Design of a minibinder against an archaeal DUF4352 domain-containing protein

The target is a DUF4352 domain-containing protein from Archaea, possibly a single domain of it: MKAYTPLVLILMMTACLSGCTGDPDFGANISVTGVVADSDADFCGDEDEGTHCDTLTVSIEVTGESDFSTNMFYWEAVADDGSITSAPWVNGPDACAAGFTCEVTLDFDVADGAQLVELRWNNIFDEVDCEISGVY

The starting design is an 83-residue minibinder: SLLKEILNKFLEKLRRGRIVRKMKFKQGLISKRFFERIMKVIDEAIDVLENMDNYSDEEVLEKLKELMRKFDKHALEEFRANQ

Predicted starting complex, target first:
């Protein structure tokens, strides 16, 4: 009788649905649902220093057992010139409990002439990162 | 160093975020309990960063890690209180 490993199948399905790696208790469906290039946000972009503000709207559905944090340290965005901007100003709830769906906006400092092409969330203190989908 | 540049940029974000938290409290967008707790965490983080030359890089990062865990705990408490 060939051994049947339902636990391995469950773990594989959980990993596919979690969107996060590094800790199985973390799981979220995270997507960028809106972009405002050169937005009017007050806490990013410096008019005199060759940067502007891009604002991303992000939907977060927390599917894992751990609560999700929107702490500014955990966000990075990549521009089309390969540069990375981090620590955005976060508008909306500061946390999203397990089982909830939340929306935040993120105001990033972006170099003039560059366009954001990727959003990242990683918790460097707990060594967890999550995949993010969406349109930029 | 690159780490010092990153930490100084974060210090500036904390200082600006401090002003925003005051504004959110005045507008009734966050509770008094959350405001008082998060301002203490923000002020402690600012103090660590303003005095980071008194610590090793590892000590600064560990202090910030604990403060960010406190931030996240208070934020979760506020989220649940508003449900």

All structures and changes in binding described here are computational predictions, not experimental observations.

1. The F71P variant ranks far worse than the starting design. F71, in the binder's third helix, only grazes target N71 and D94, yet with proline there the model finds no reliable binding arrangement. Proline cannot donate a backbone hydrogen bond, so it probably disrupts the helix.

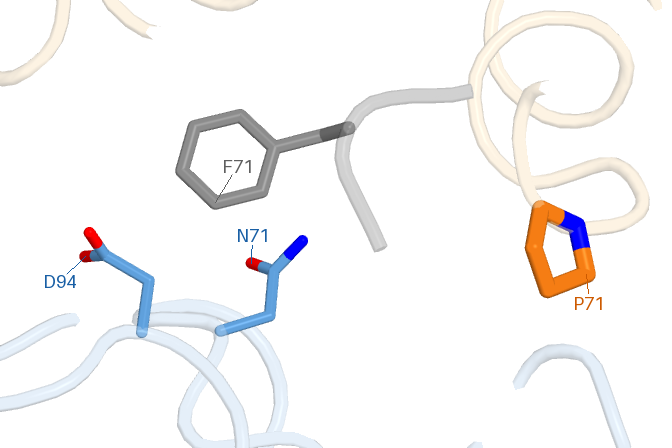
F71P near target N71 and D94, with the variant overlaid on the earlier design's pose; the old side chain is gray, the new one orange and target residues blue. The close-ups each come from a single predicted structure, whose polar contacts are dashed; only those that persist from model to model count as bonds in the text.

2. K13W, in the first helix, is predicted to be deleterious. The lysine lies against target M72 and A87 and hydrogen-bonds to the A87 backbone. Tryptophan extends the packing to target F73 and S86 but loses that bond, and the added surface apparently does not compensate.

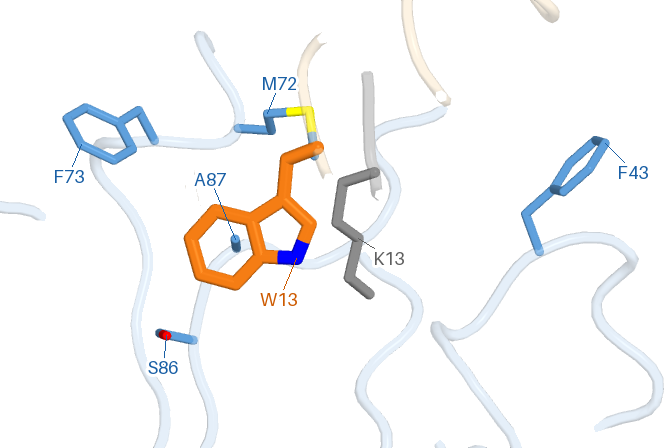
K13W with target M72, F73, S86 and A87.

3. With A75H, predicted affinity decreases. Alanine in the third helix rests on target D94; histidine keeps this contact and adds a hydrogen bond to it. Elsewhere, binder R16 leaves target F43. The local contacts do not explain the decline, although the ring may be awkward to accommodate.

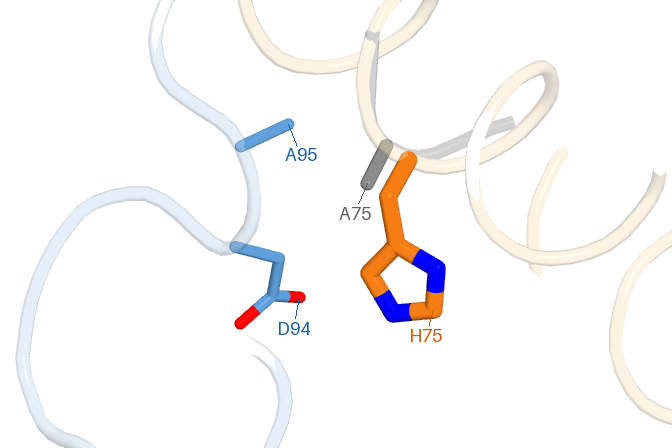
A75H with target D94 and A95.

4. F71Y is predicted to stabilize the complex greatly. Where phenylalanine makes only glancing contact, tyrosine packs against target N71, F73 and D94 and hydrogen-bonds to D94. Its hydroxyl plausibly anchors the ring at this partly polar site. Binder K13 also gains a salt bridge to target E76, though binder R80 loses one to target D67. This variant becomes the working design.

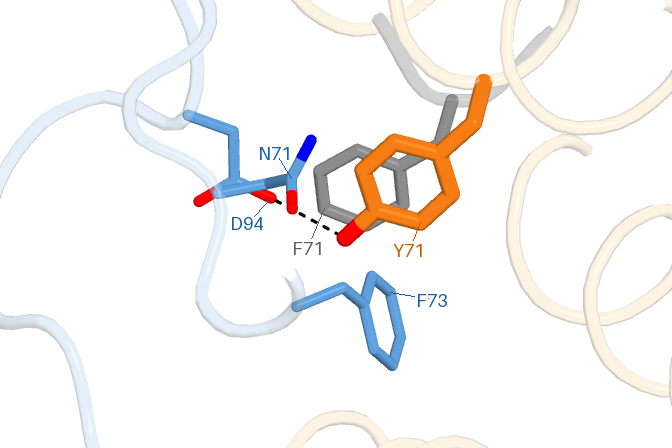
F71Y with target N71, F73 and D94.

5. The double change K13A and L76I ranks worse than the working design. Alanine at 13 touches target F73 but gives up the salt bridge to E76 and the packing on A87. Isoleucine at 76, in the third helix, keeps leucine's contacts with target D67 and A97 and adds A95. The lost charge pair is a plausible cause, but the two effects cannot be separated.

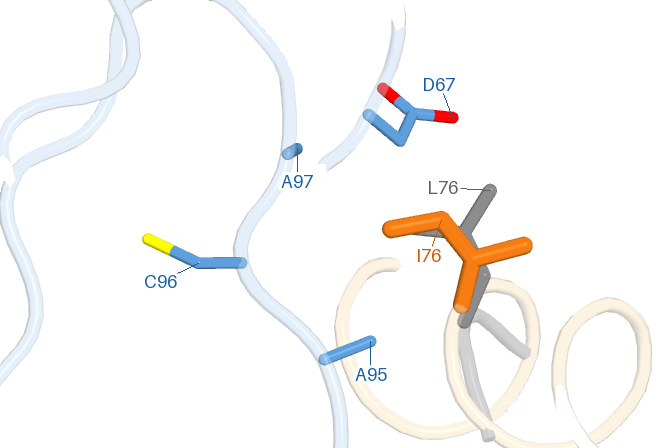
L76I with target D67, A95, C96 and A97.

6. The M68S variant is less likely to bind, by the model. Methionine in the third helix lies against target F73 and F125. Serine still touches F125 and hydrogen-bonds to target N71 and Y74, but it loses F73, and the binder shifts on the target. A small polar group seems a poor substitute for a long nonpolar chain between aromatic rings.

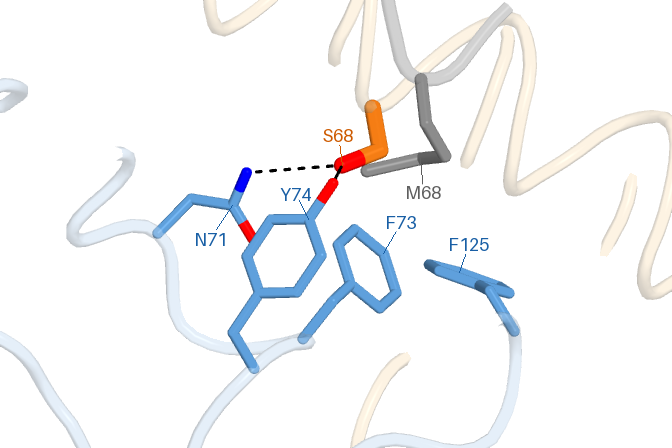
M68S with target N71, F73, Y74 and F125.

7. Predicted affinity increases with L76V. Leucine contacts target D67 and A97, whereas valine contacts D67 and A95. The shorter side chain may fit more comfortably against these loops, though so small an exchange offers no firm explanation. L76V joins F71Y in the working design.

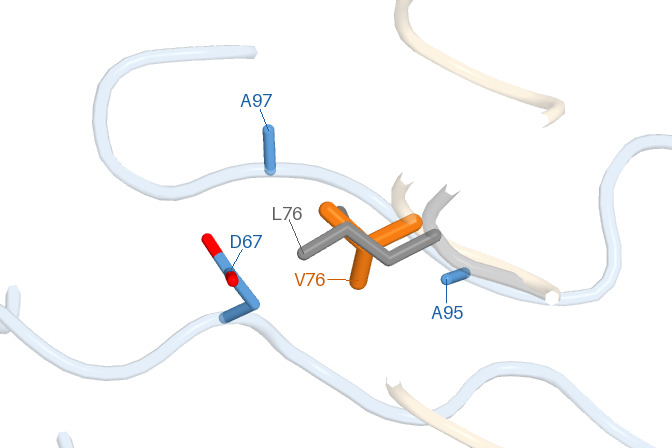
L76V with target D67, A95 and A97.

8. Q27R is predicted to be neutral. Glutamine in the first helix packs against target F43, and arginine trades this for a salt bridge to target D42. The gain and loss may roughly cancel, since charge pairs near solvent often contribute little. The change is not kept.

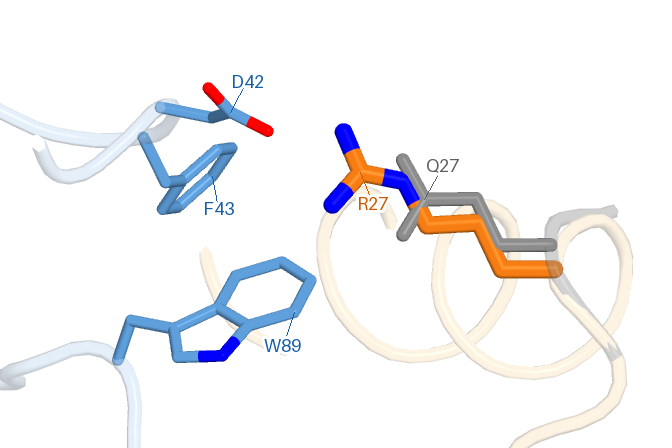
Q27R with target D42, F43 and W89.

9. M68E is predicted to destabilize the complex. Glutamate hydrogen-bonds to target Y74 and N123 and packs against Y74 and F125, but lacks methionine's contact with F73. It also brings a negative charge near target D126, whose salt bridge with binder R69 disappears. As with serine, new hydrogen bonds apparently fail to replace nonpolar packing.

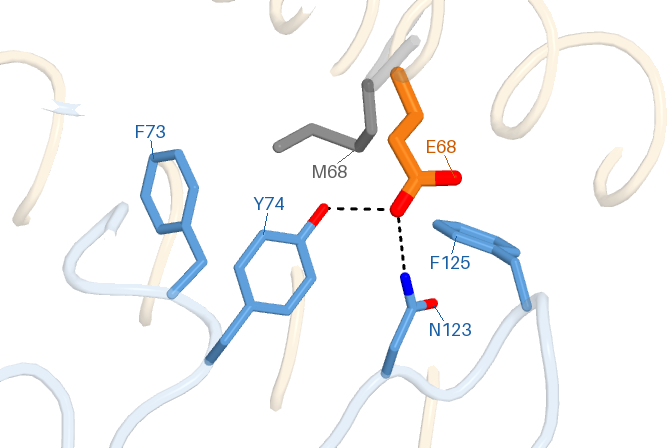
M68E with target F73, Y74, N123 and F125.

10. Together, L14M and R16I rank far worse. Both lie in the first helix. Methionine at 14 retains leucine's contact with target F73, while isoleucine at 16 meets target F43 and W89 instead of arginine's partners, M72 and A87. Binder F10 also loses target F125, and binder K13 switches its salt bridge from target E76 to D109. This rearrangement may be costly, but neither change can be singled out.

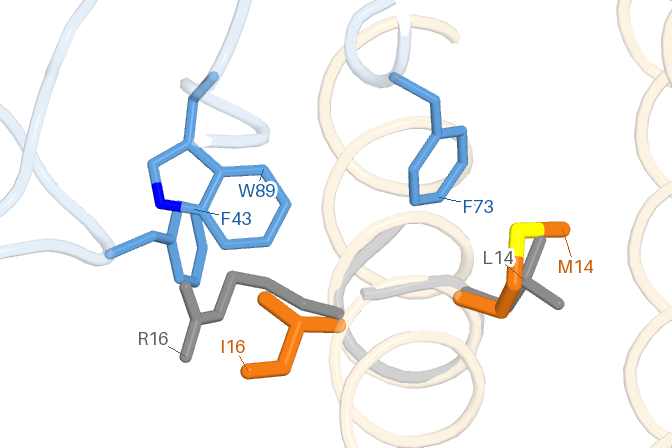
R16I and L14M with target F43, F73 and W89, with the old binder overlaid on the new pose.

11. Combining M68L with F79L sharply decreases predicted affinity. Leucine at 68 keeps target F125 but exchanges F73 for Y74. F79, late in the third helix, covers target P93, A95, C96, A97, F100 and C102; leucine there picks up D67 but no longer reaches P93, F100 or C102. Binder Y71 also loses its hold on target D94. Reduced coverage of nonpolar surface at either position could be responsible.

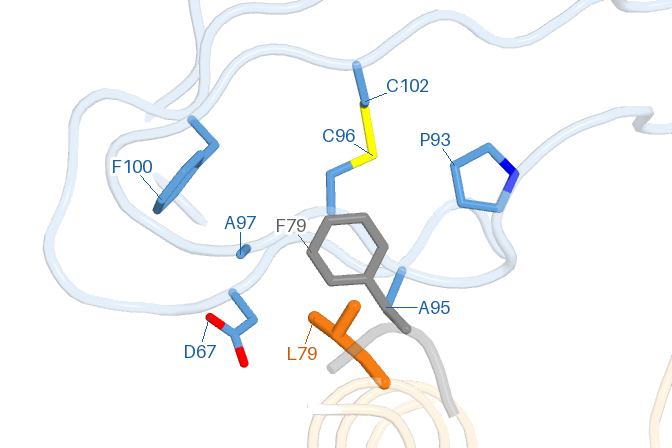
F79L with target D67, P93, A95, C96, A97, F100 and C102.

12. The pair L61V and V76I is predicted to be strongly deleterious. L61, in the third helix, packs against target F125, which valine scarcely reaches. Isoleucine at 76 adds target A97 to valine's contacts. Binder F10 also loses F125, and binder K13 its salt bridge to target E76. Poorer coverage of F125 may matter, but so may the extra bulk at 76.

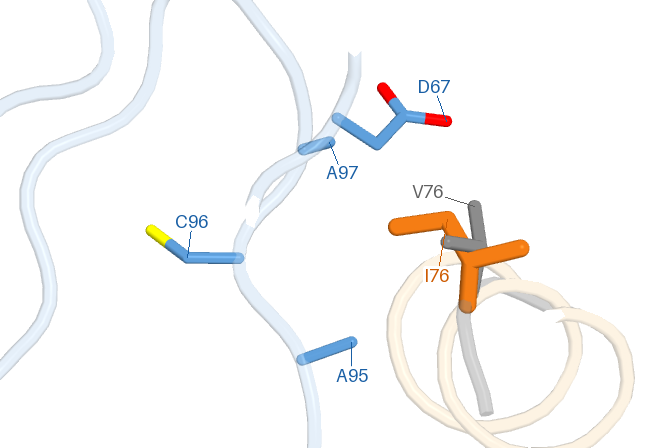
V76I with target D67, A95, C96 and A97.

13. F10I makes the design much less likely to bind, by the model. Phenylalanine in the first helix spans target F73 and F125, whereas isoleucine reaches only F73. The binder shifts, and the salt bridge between binder K13 and target E76 breaks. The aromatic ring probably helps hold the helix in register.

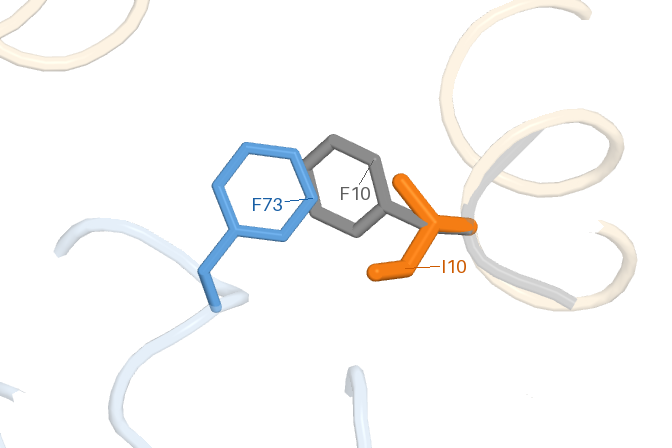
F10I with target F73, with the old binder overlaid on the new pose.

14. M23E together with Q27R is predicted to be beneficial. Glutamate at 23 keeps methionine's packing against target F43 and W89. Arginine at 27 gives up glutamine's contact with F43, forms a salt bridge to target D42 and now also lies against W89. Binder I19 and V20 gain contact with F43. Since Q27R alone ranks about the same, the gain appears to need M23E, by itself or in partnership. One helical turn away, the glutamate could help orient the arginine. Both changes enter the working design.

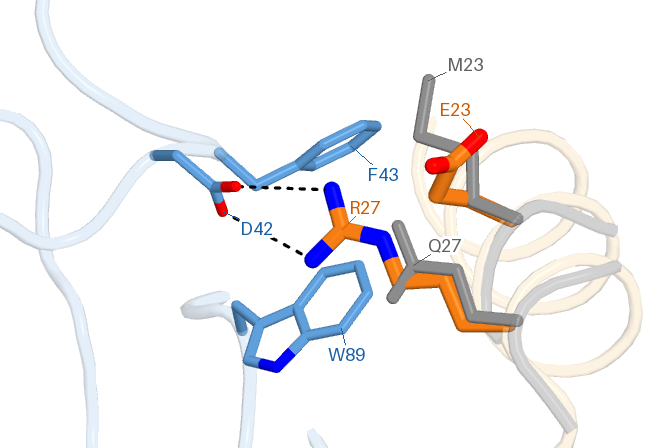
M23E and Q27R with target D42, F43 and W89.

15. The K13G variant ranks far worse. Without a side chain, position 13 loses the salt bridge to target E76 and only brushes M72, F73 and A87. Glycine may also loosen the helix. With the tryptophan and alanine variants, this suggests that lysine's combination of reach and polarity suits the site.

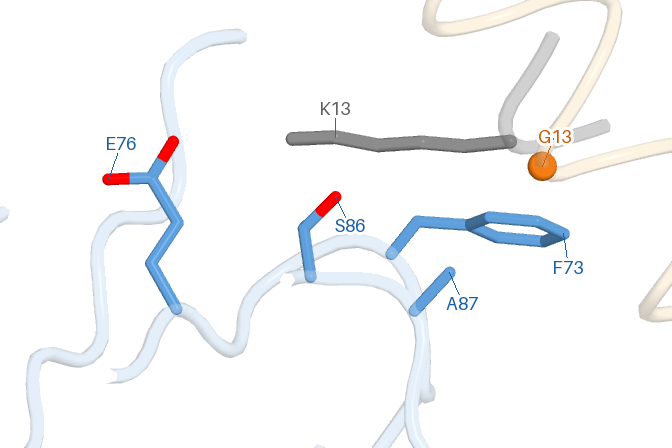
K13G with target F73, E76, S86 and A87.

16. L61F leaves predicted affinity essentially unchanged. Phenylalanine packs against target F125 just as leucine does, so the site seems to accept a larger group without rewarding it. The working design keeps leucine.

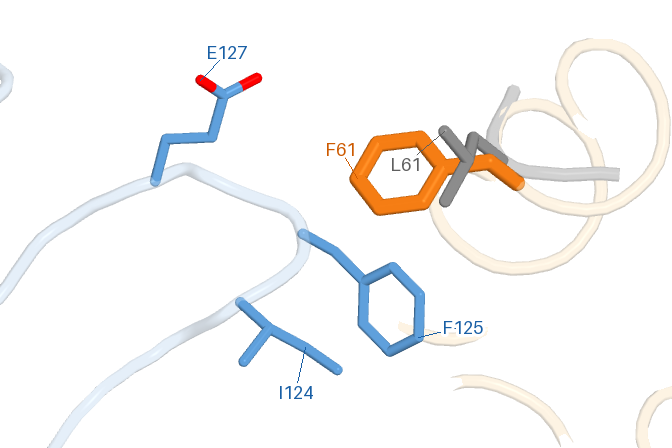
L61F with target I124, F125 and E127.

17. L61Y with L64Q ranks about level with the working design. Both new side chains maintain the leucines' contact with target F125, and tyrosine adds a hydrogen bond to the backbone of target I124. This edge of the interface appears to tolerate some polarity, although opposing effects could be cancelling. Neither change is kept.

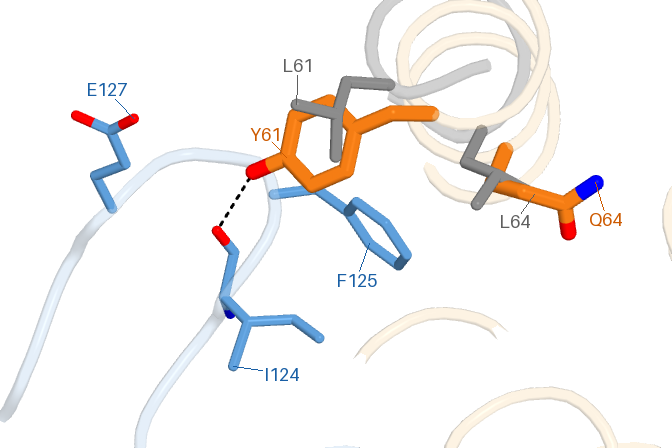
L61Y and L64Q with target I124, F125 and E127.

The best design overall comes from variant 14 and carries M23E, Q27R, F71Y and L76V. It ranks far better than the starting design, and its interface is predicted with confidence.

Its sequence is: SLLKEILNKFLEKLRRGRIVRKEKFKRGLISKRFFERIMKVIDEAIDVLENMDNYSDEEVLEKLKELMRKYDKHAVEEFRANQ

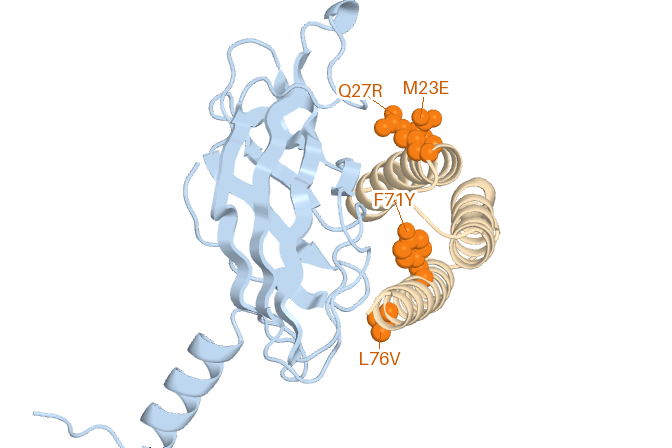
The final complex, with the target pale blue, the binder pale orange and side chains that differ from the start shown as orange spheres.

For this target, the predictions favor a binder that covers its aromatic loop residues with sizeable nonpolar side chains. Binder F10 and M68 each span target F73 and F125, and position 61 accepts leucine or an aromatic ring against F125. Binder F79 covers the patch around target C96, F100 and C102, although its replacement is tested only alongside another change. Nearby, the model prefers the compact alanine at binder position 75 and valine at 76.

The favored polar groups also pack against the target. Binder Y71 lies on target F73 while hydrogen-bonding to D94, and binder K13 lies on target A87 while pairing with E76. The binder's E23 and R27 together sit against target W89, with the arginine reaching D42.

The predictions argue against proline at binder position 71, glycine or tryptophan at 13, a smaller aliphatic residue at 10, and serine or glutamate at 68. An added hydrogen bond or salt bridge does not by itself improve predicted binding, particularly when it displaces nonpolar packing.